A binder to this site on the Fe2OG dioxygenase domain-containing protein of Pseudomonas oleovorans has to fit an uneven surface of helix, strand and loop, where nonpolar side chains lie among polar and charged groups. Burying the former is generally favorable, whereas stripping water from the latter costs energy unless they find new partners.

Target sequence: MPRRILFNNVINPLTRVLYQLEQTKMSSIQFAQYTPENTARGNWHHDRDSDITVVVALSDFHKGGGTLVKPQGLGEPFEVPQLPVGHAMLFQGSRTLHKGLEVTEGARNLLVFWSELK

Starting minibinder, 66 residues: MRRFRSDNEPPLVISLEAMEMIAAELSRFDSVEEQDEALERILERGERRYEEGDRDGAGLRLFRLR

Here is the predicted structure of the unmutated complex.
Amino acid sequence: MPRRILFNNVINPLTRVLYQLEQTKMSSIQFAQYTPENTARGNWHHDRDSDITVVVALSDFHKGGGTLVKPQGLGEPFEVPQLPVGHAMLFQGSRTLHKGLEVTEGARNLLVFWSELK
Amino acid sequence: MRRFRSDNEPPLVISLEAMEMIAAELSRFDSVEEQDEALERILERGERRYEEGDRDGAGLRLFRLR
Repeated sequence: MPRRILFNNVINPLTRVLYQLEQTKMSSIQFAQYTPENTARGNWHHDRDSDITVVVALSDFHKGGGTLVKPQGLGEPFEVPQLPVGHAMLFQGSRTLHKGLEVTEGARNLLVFWSELK
Repeated sequence: MRRFRSDNEPPLVISLEAMEMIAAELSRFDSVEEQDEALERILERGERRYEEGDRDGAGLRLFRLR
């Protein structure tokens, strides 16, 4: 599926229905790789340049990974487990505190779609 | 309308296959209103299947707070 179709026909409709937000525009697409040696884990953060973030799992043969999410308000943090290849996590990256969990073996490969509210 | 919107609305996990199905289904409609209604039905159906233990539904899951 071309990235324009993904964005205009899937991500934007989902954003509107799930979060009642204005349409977004794709800002960038980034490949990311995490290993025990280089970037084993992330810190708690919000995405500064993305209002709707889509993270696509490109590999699942590593050990570790997944994403901790801290909901707004009084909710307890929870884990979105490492996804199977070809699955994506869509969330409000600028509003939701989150971090990547440690990769203890192998390489976690991701394709990240960053988007901003128009 | 607020069924899918809250201050604590969790992430959506969705397969690329389900995304392709959504794109195809929404392309059948010309208006945003019709597309939104269709997508709401898809999401509600997937959530019901997940709650009933049927994981082969629309290939999607909302991580709602409990």

All structures and shifts in binding were computed, not measured. Each design changed the running best binder, initially this starting sequence, and changes were carried forward only where stated.

## Design 1: Asp36

Asp36→Pro replaced a residue in the binder's second helix that formed a salt bridge with target Arg16 and lay against Val17. The binder bearing it was predicted to stick worse than the running best. Proline only grazed both residues, and despite new loop contacts, losing the charge pair and straining the helix probably hurt.

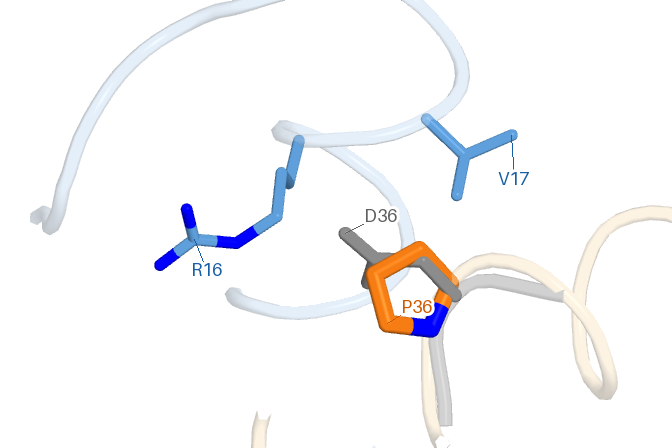
Binder Asp36→Pro, with the old side chain gray, the new one orange, and target Arg16 and Val17 blue. In every panel, a dashed line is a polar contact in that particular model; only those that persist from model to model count as bonds in the text.

## Design 2: Arg5, Val13, Asp36

Arg5→Met, Val13→Phe and Asp36→Tyr altered a loop residue brushing target Leu18 and Gln20, a strand residue against target Leu83, and the salt-bridging aspartate. Afterward, the binder was predicted to hold on far more loosely. It could not be placed reliably; the missing charge was one plausible contributor.

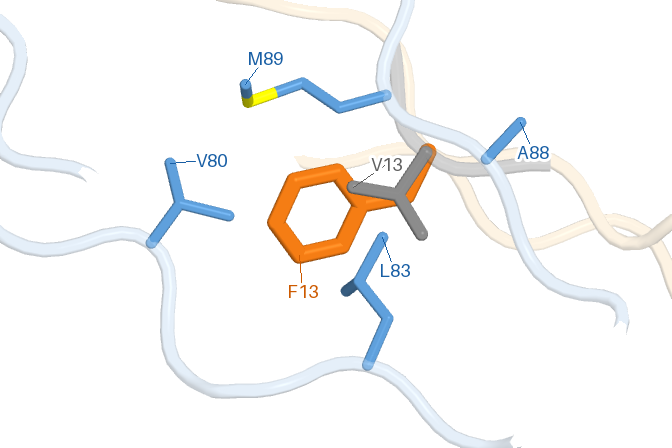
Val13→Phe near target Val80, Leu83, Ala88 and Met89.

## Design 3: Asp7, Ile14

Asp7→Asn came with Ile14→His. The aspartate had skimmed target Gln72, while the isoleucine had paired its backbone with target Ala88. The computed outcome was a greatly destabilized complex. No dependable arrangement emerged, though a polar ring might have disturbed the binder's first strand.

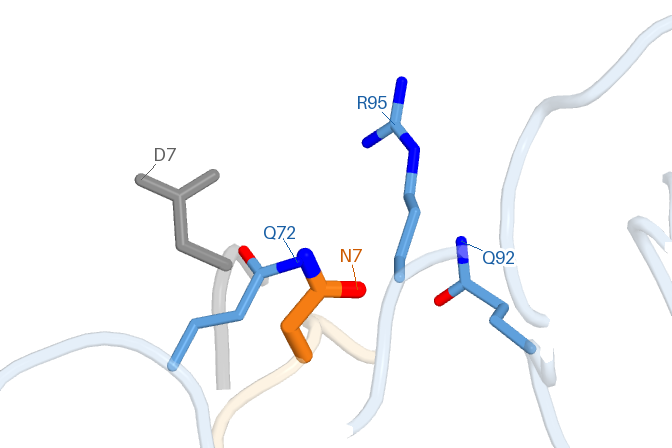
Asp7→Asn, laid onto the earlier design's pose, with target Gln72, Gln92 and Arg95.

## Design 4: Ser15, Leu62

Ser15→Gly removed a side chain resting on target His87, and Leu62→Gln replaced one just reaching target Leu18. With both, predicted engagement was impaired. Gly15 only brushed target Gly86 and His87, and Gln62 made no lasting contact. A looser strand or the added polarity could have been responsible.

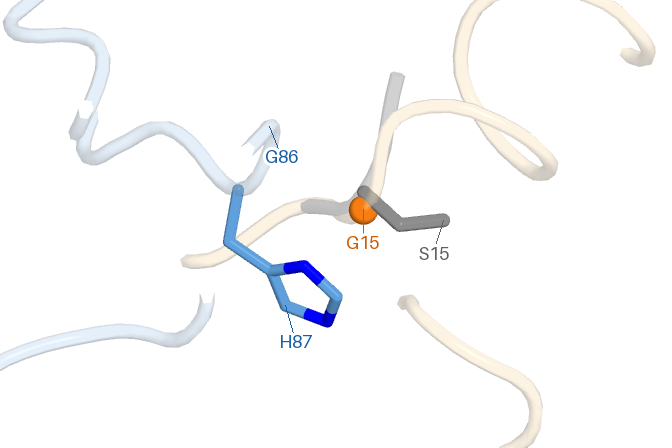
Ser15→Gly beside target Gly86 and His87.

## Design 5: Asp36

Asp36→Ser put a small, neutral residue in place of target Arg16's partner. Recognition was predicted to deteriorate. Serine lightly touched target Val17 and Gln20 but lost Arg16. Since two quite different single replacements had now fared worse, the salt bridge itself probably mattered.

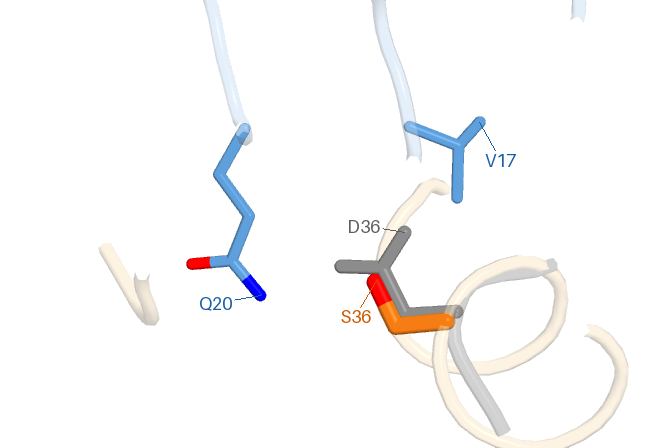
Asp36→Ser, with the old binder laid onto the new pose, near target Val17 and Gln20.

## Design 6: Asn8, Leu26, Leu39

Asn8→His, Leu26→Phe and Leu39→Trp introduced three rings. Asn8 had no regular partner, both leucines had touched target Pro13, and Leu39 had also covered target Leu14 and Val17. This binder was predicted to stick far worse. Trp39 shifted toward target Val10, Phe26 left Pro13, and binder Val32 lost target Arg16, suggesting that extra bulk upset the fit between helices.

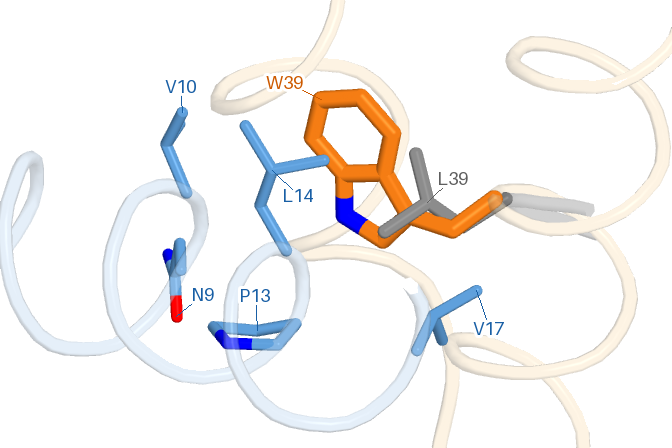
Leu39→Trp among target Val10, Pro13, Leu14 and Val17.

## Design 7: Val13, Leu39, Phe63

Val13→Thr and Leu39→Val altered the contacts with target Leu83 and the target helix, while Phe63→Pro removed a ring spanning target Phe78, Val80 and Pro81. The modelled hold became looser. Thr13 and Val39 kept their partners, but Pro63 reached only Phe78. Reduced nonpolar coverage, or a proline within the second strand, may have been the cost.

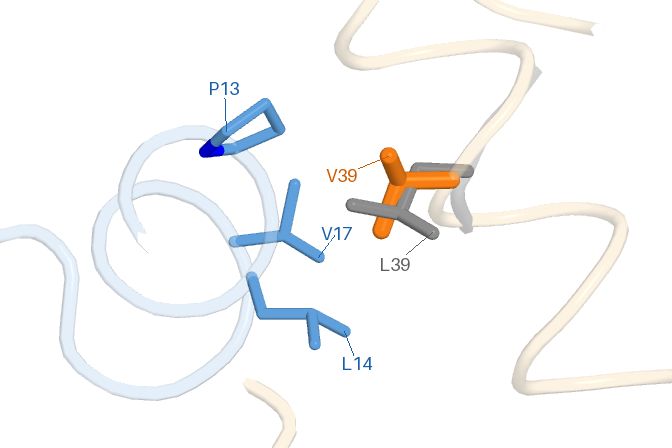
Leu39→Val against target Pro13, Leu14 and Val17.

## Design 8: Phe4, Asp7

Phe4→Met and Asp7→Asn changed loop residues that had, respectively, leaned on target Val17 and Leu18 and grazed Gln72. The computed stability of the complex was about unchanged. Met4 had no persistent contact, while binder Asn8 found target Pro71 and Gln72, perhaps compensating. Tolerance of Asn7 here made Ile14→His the likelier culprit in design 3.

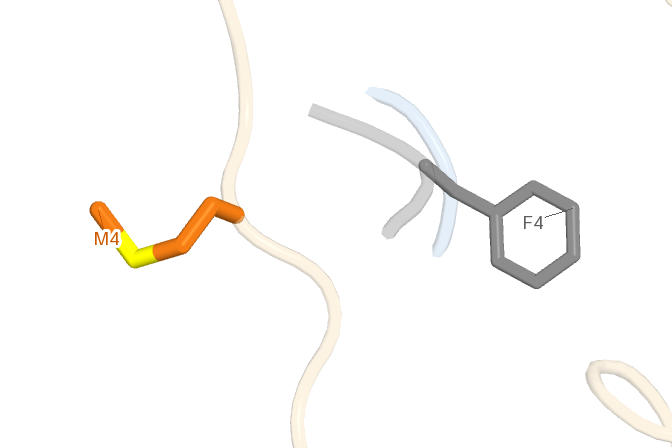
Phe4→Met, with the old binder laid onto the new pose and no target residue near enough to draw.

## Design 9: Asn8, Leu16

Asn8→Pro changed an unengaged loop residue, and Leu16→Phe enlarged one in the first helix that sat on target Gly86, their backbones hydrogen-bonded. Predicted engagement was enhanced, and this became the running best. Phe16 kept those contacts and reached target Val56, while Pro8 skimmed target Gln72 and Gln92. Either greater nonpolar burial or a stiffer loop could have helped.

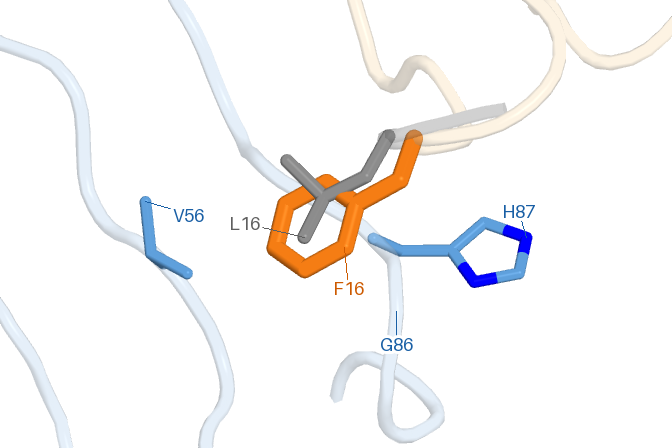
Leu16→Phe with target Val56, Gly86 and His87.

## Design 10: Asp36, Phe63

Asp36→Gln neutralized the partner of target Arg16, and Phe63→Leu shrank the residue covering target Phe78, Val80 and Pro81. Recognition was expected to deteriorate sharply. Gln36 retained only target Val17, and Leu63 only Val80, so weakening two separate patches probably compounded the damage.

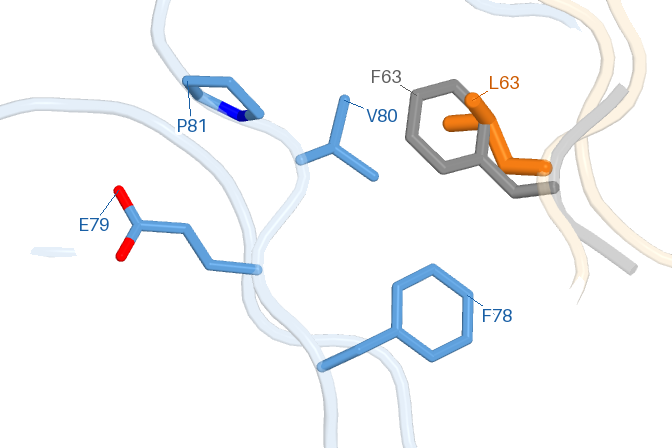
Phe63→Leu beside target Phe78, Val80 and Pro81.

## Design 11: Arg3, Glu9

Arg3→Phe changed a residue with no settled contact, and Glu9→Arg reversed a charge lying against target Leu18 and Tyr19. The resulting binder was predicted to stick about as well as the running best. Phe3 stayed unengaged, while Arg9 kept Tyr19 and hydrogen-bonded through its backbone to target Gln92. Charge seemed to matter little here.

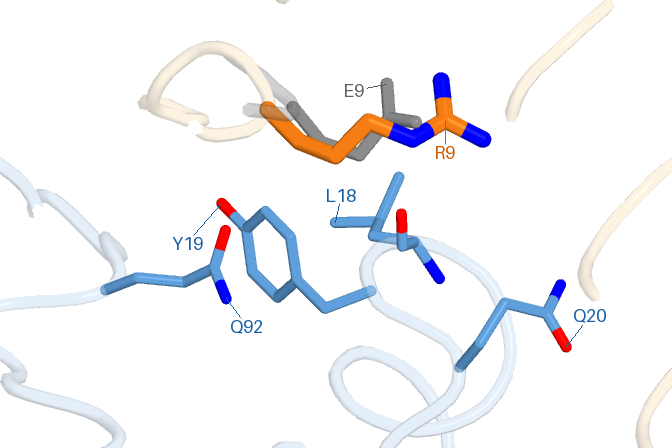
Glu9→Arg near target Leu18, Tyr19, Gln20 and Gln92.

## Design 12: Ser6, Pro10, Pro11

Ser6→Pro, Pro10→Val and Pro11→Val reworked the approach to the first strand. Ser6 had been unengaged, Pro10's backbone had bonded to target Tyr19, and Pro11 had sat among target Val69, Phe78, Val80, Met89 and Phe91. The predicted hold tightened, and all three changes entered the running best.

Pro6 now met target Gln20, binder Val10 lay against target Leu18 and Tyr19, and Val11 kept its pocket except for Val69. Binder Asp7 also paired its backbone with Leu18. Valine favors an extended chain, so the whole segment may have settled more closely onto the target.

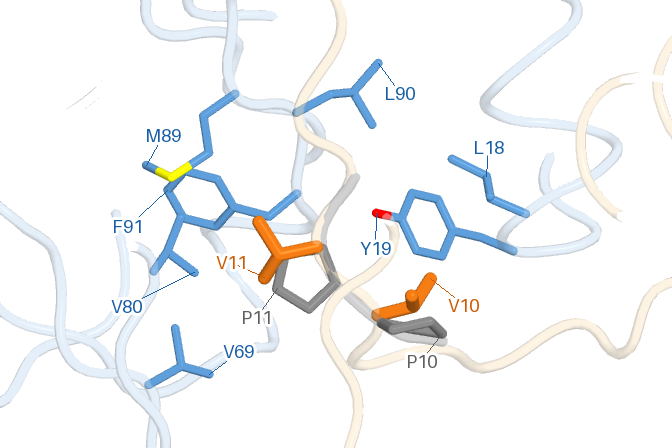
Pro11→Val and Pro10→Val with target Leu18, Tyr19, Val80, Met89 and Phe91.

## Design 13: Phe4, Pro8, Met19

Phe4→Met, Pro8→Lys and Met19→Phe came together. Phe4 had touched target Val17 and Leu18, Pro8 target Gln92 and Arg95, and Met19 target Val10. The modelled complex was destabilized. Phe19 added target Leu6 and Ile11, but Met4 and Lys8 disengaged and binder Asp7 lost its backbone bond. The loop's losses may have outweighed any gain.

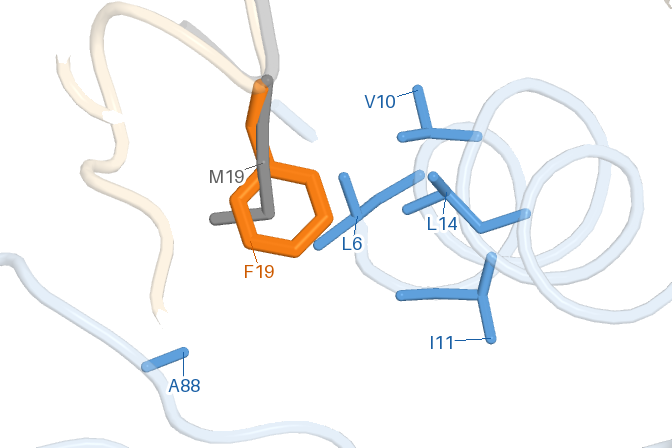
Met19→Phe among target Leu6, Val10, Ile11 and Leu14.

## Design 14: Val13

Val13→Tyr enlarged a strand residue touching target Leu83, His87 and Met89. Predicted engagement was essentially preserved. Tyrosine spread onto target Val80, Pro81 and Pro84 and hydrogen-bonded to Pro81's backbone, but binder Phe63 lost target Phe78, possibly an even trade. A ring evidently could fit here, so bulk at this position was unlikely to explain design 2.

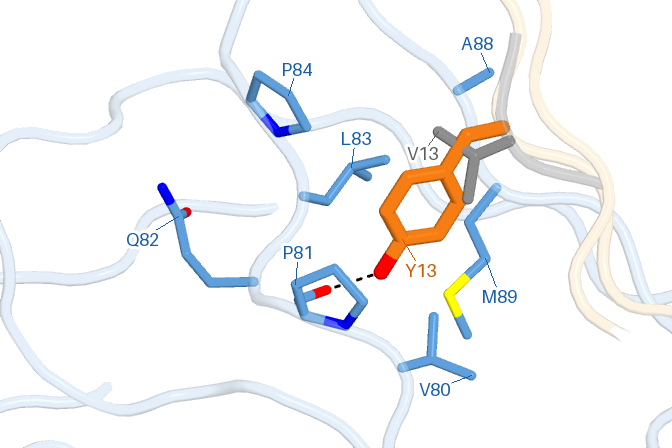
Val13→Tyr with target Val80, Pro81, Leu83, Pro84 and Met89.

## Design 15: Glu9, Val10, Phe63

Glu9→Arg, Val10→Phe and Phe63→Ile affected three target patches: Pro71 and Gln72; Leu18 and Tyr19; and Phe78, Val80 and Pro81. Recognition was predicted to continue roughly unaltered. Arg9 kept Pro71, Phe10 kept both partners, and Ile63 kept only Phe78. Isoleucine's liking for strands, or new contacts such as binder Leu65 with target Val69, may have offset the lost ring.

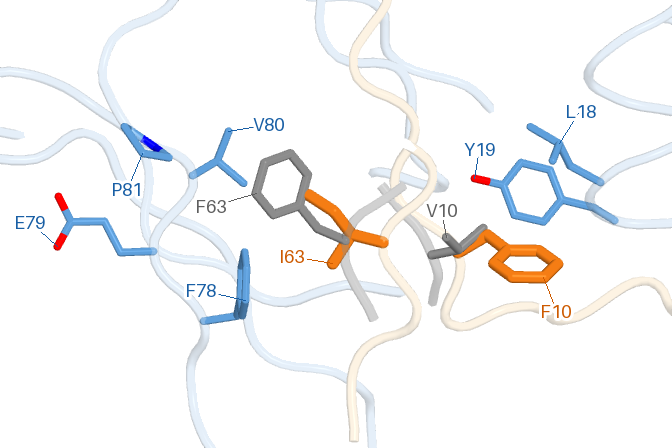
Val10→Phe and Phe63→Ile with target Leu18, Tyr19, Phe78, Val80 and Pro81.

## Design 16: Arg61, Leu65

Arg61→Tyr replaced a residue lacking a stable partner, and Leu65→Ala shortened one resting on target Pro71. This binder was predicted to stick worse. Tyr61 remained unengaged and Ala65 touched target Pro71 and Phe78, so local contacts did not explain the decline, although the binder's N-terminal loop lost contacts with target Val17 and Leu18.

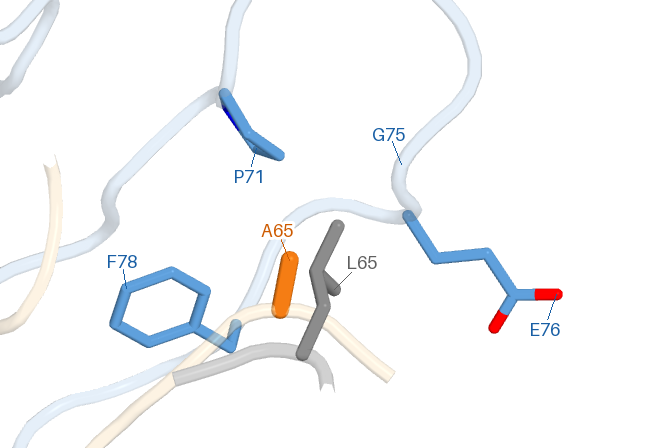
Leu65→Ala near target Pro71, Gly75, Glu76 and Phe78.

## Design 17: Glu9

Glu9→Gln neutralized a side chain that touched target Pro71 and hydrogen-bonded to the backbone of Gln72. The binder was predicted to hold on about as tightly as the running best. Glutamine kept both interactions and added a bond to target Arg95's backbone, again suggesting that the charge was dispensable.

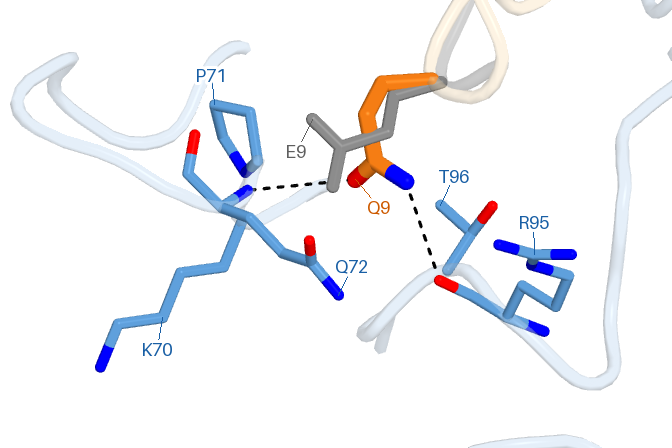
Glu9→Gln with target Pro71, Gln72 and Arg95.

## Design 18: Leu62

Leu62→Val trimmed a second-strand residue that just brushed target Leu18. In the calculation it stabilized the complex, giving a new running best. Val62 had no persistent target contact, though binder Val11 gained target Val69. The benefit was probably indirect, perhaps because valine supports a strand better than leucine or glutamine does.

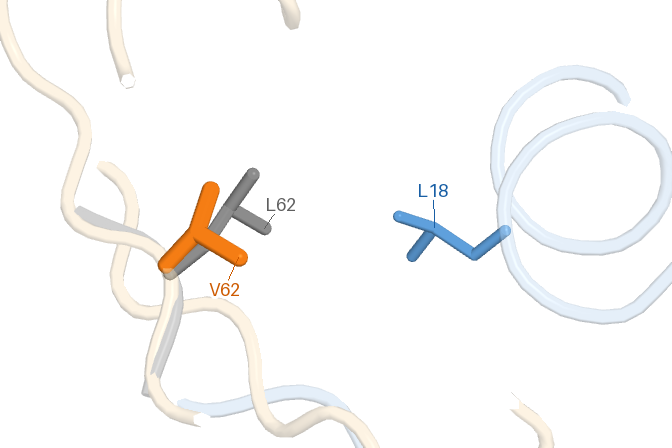
Leu62→Val near target Leu18.

## Design 19: Val10, Ile14, Leu26

Val10→Trp, Ile14→Asn and Leu26→Lys changed the binder residues facing, respectively, target Leu18 and Tyr19, the backbone of Ala88, and Pro13. Predicted engagement was severely impaired. No trustworthy placement was found, leaving the cause uncertain, but as in design 3 the collapse accompanied a polar replacement for Ile14.

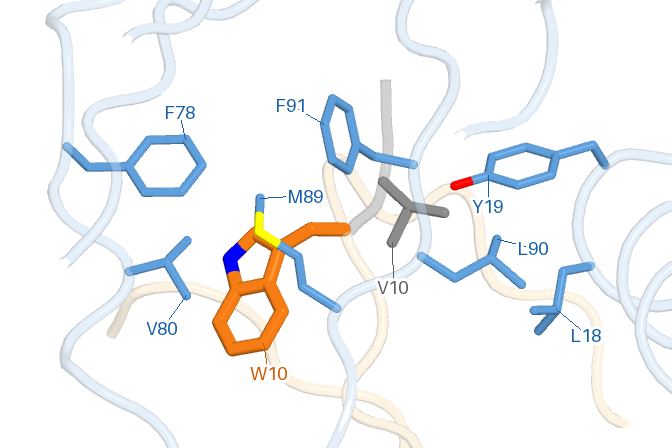
Val10→Trp with target Leu18, Tyr19, Phe78 and Phe91.

## What this target wants

The best overall was design 18, predicted to bind far better than the start. It carried Ser6→Pro, Asn8→Pro, Pro10→Val, Pro11→Val, Leu16→Phe and Leu62→Val, and its interface was modelled with confidence.

Final sequence: MRRFRPDPEVVLVISFEAMEMIAAELSRFDSVEEQDEALERILERGERRYEEGDRDGAGLRVFRLR

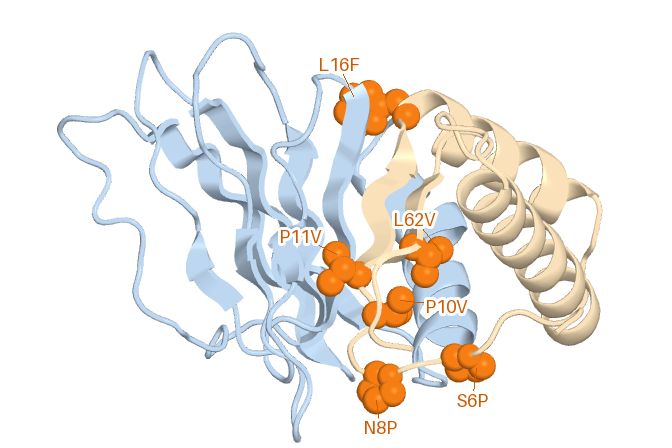
The final complex, with the target pale blue, the binder pale orange, and side chains differing from the start as orange spheres.

The predictions favored a binder strand whose Leu12 and Ile14 paired backbones with target Leu90 and Ala88, seating Val11 in the nonpolar pocket around target Met89 and Phe91. Around it, they favored prolines at binder positions 6 and 8, a nonpolar residue at 10 against target Leu18 and Tyr19, and a ring at 16 reaching target Val56, although these arrived in groups.

Against the target helix, they favored leucines at binder positions 26, 39 and 43, with a negative charge at 36 for target Arg16. The second strand did best with valine at 62 and a sizable nonpolar residue at 63 against target Phe78. Binder positions 9 and 13 tolerated some variety.

The clearest thing to avoid was losing Asp36. On evidence from combined changes, the predictions also disfavored polar residues at binder position 14, glycine at 15, bulky rings at 26 and 39, and proline at 63.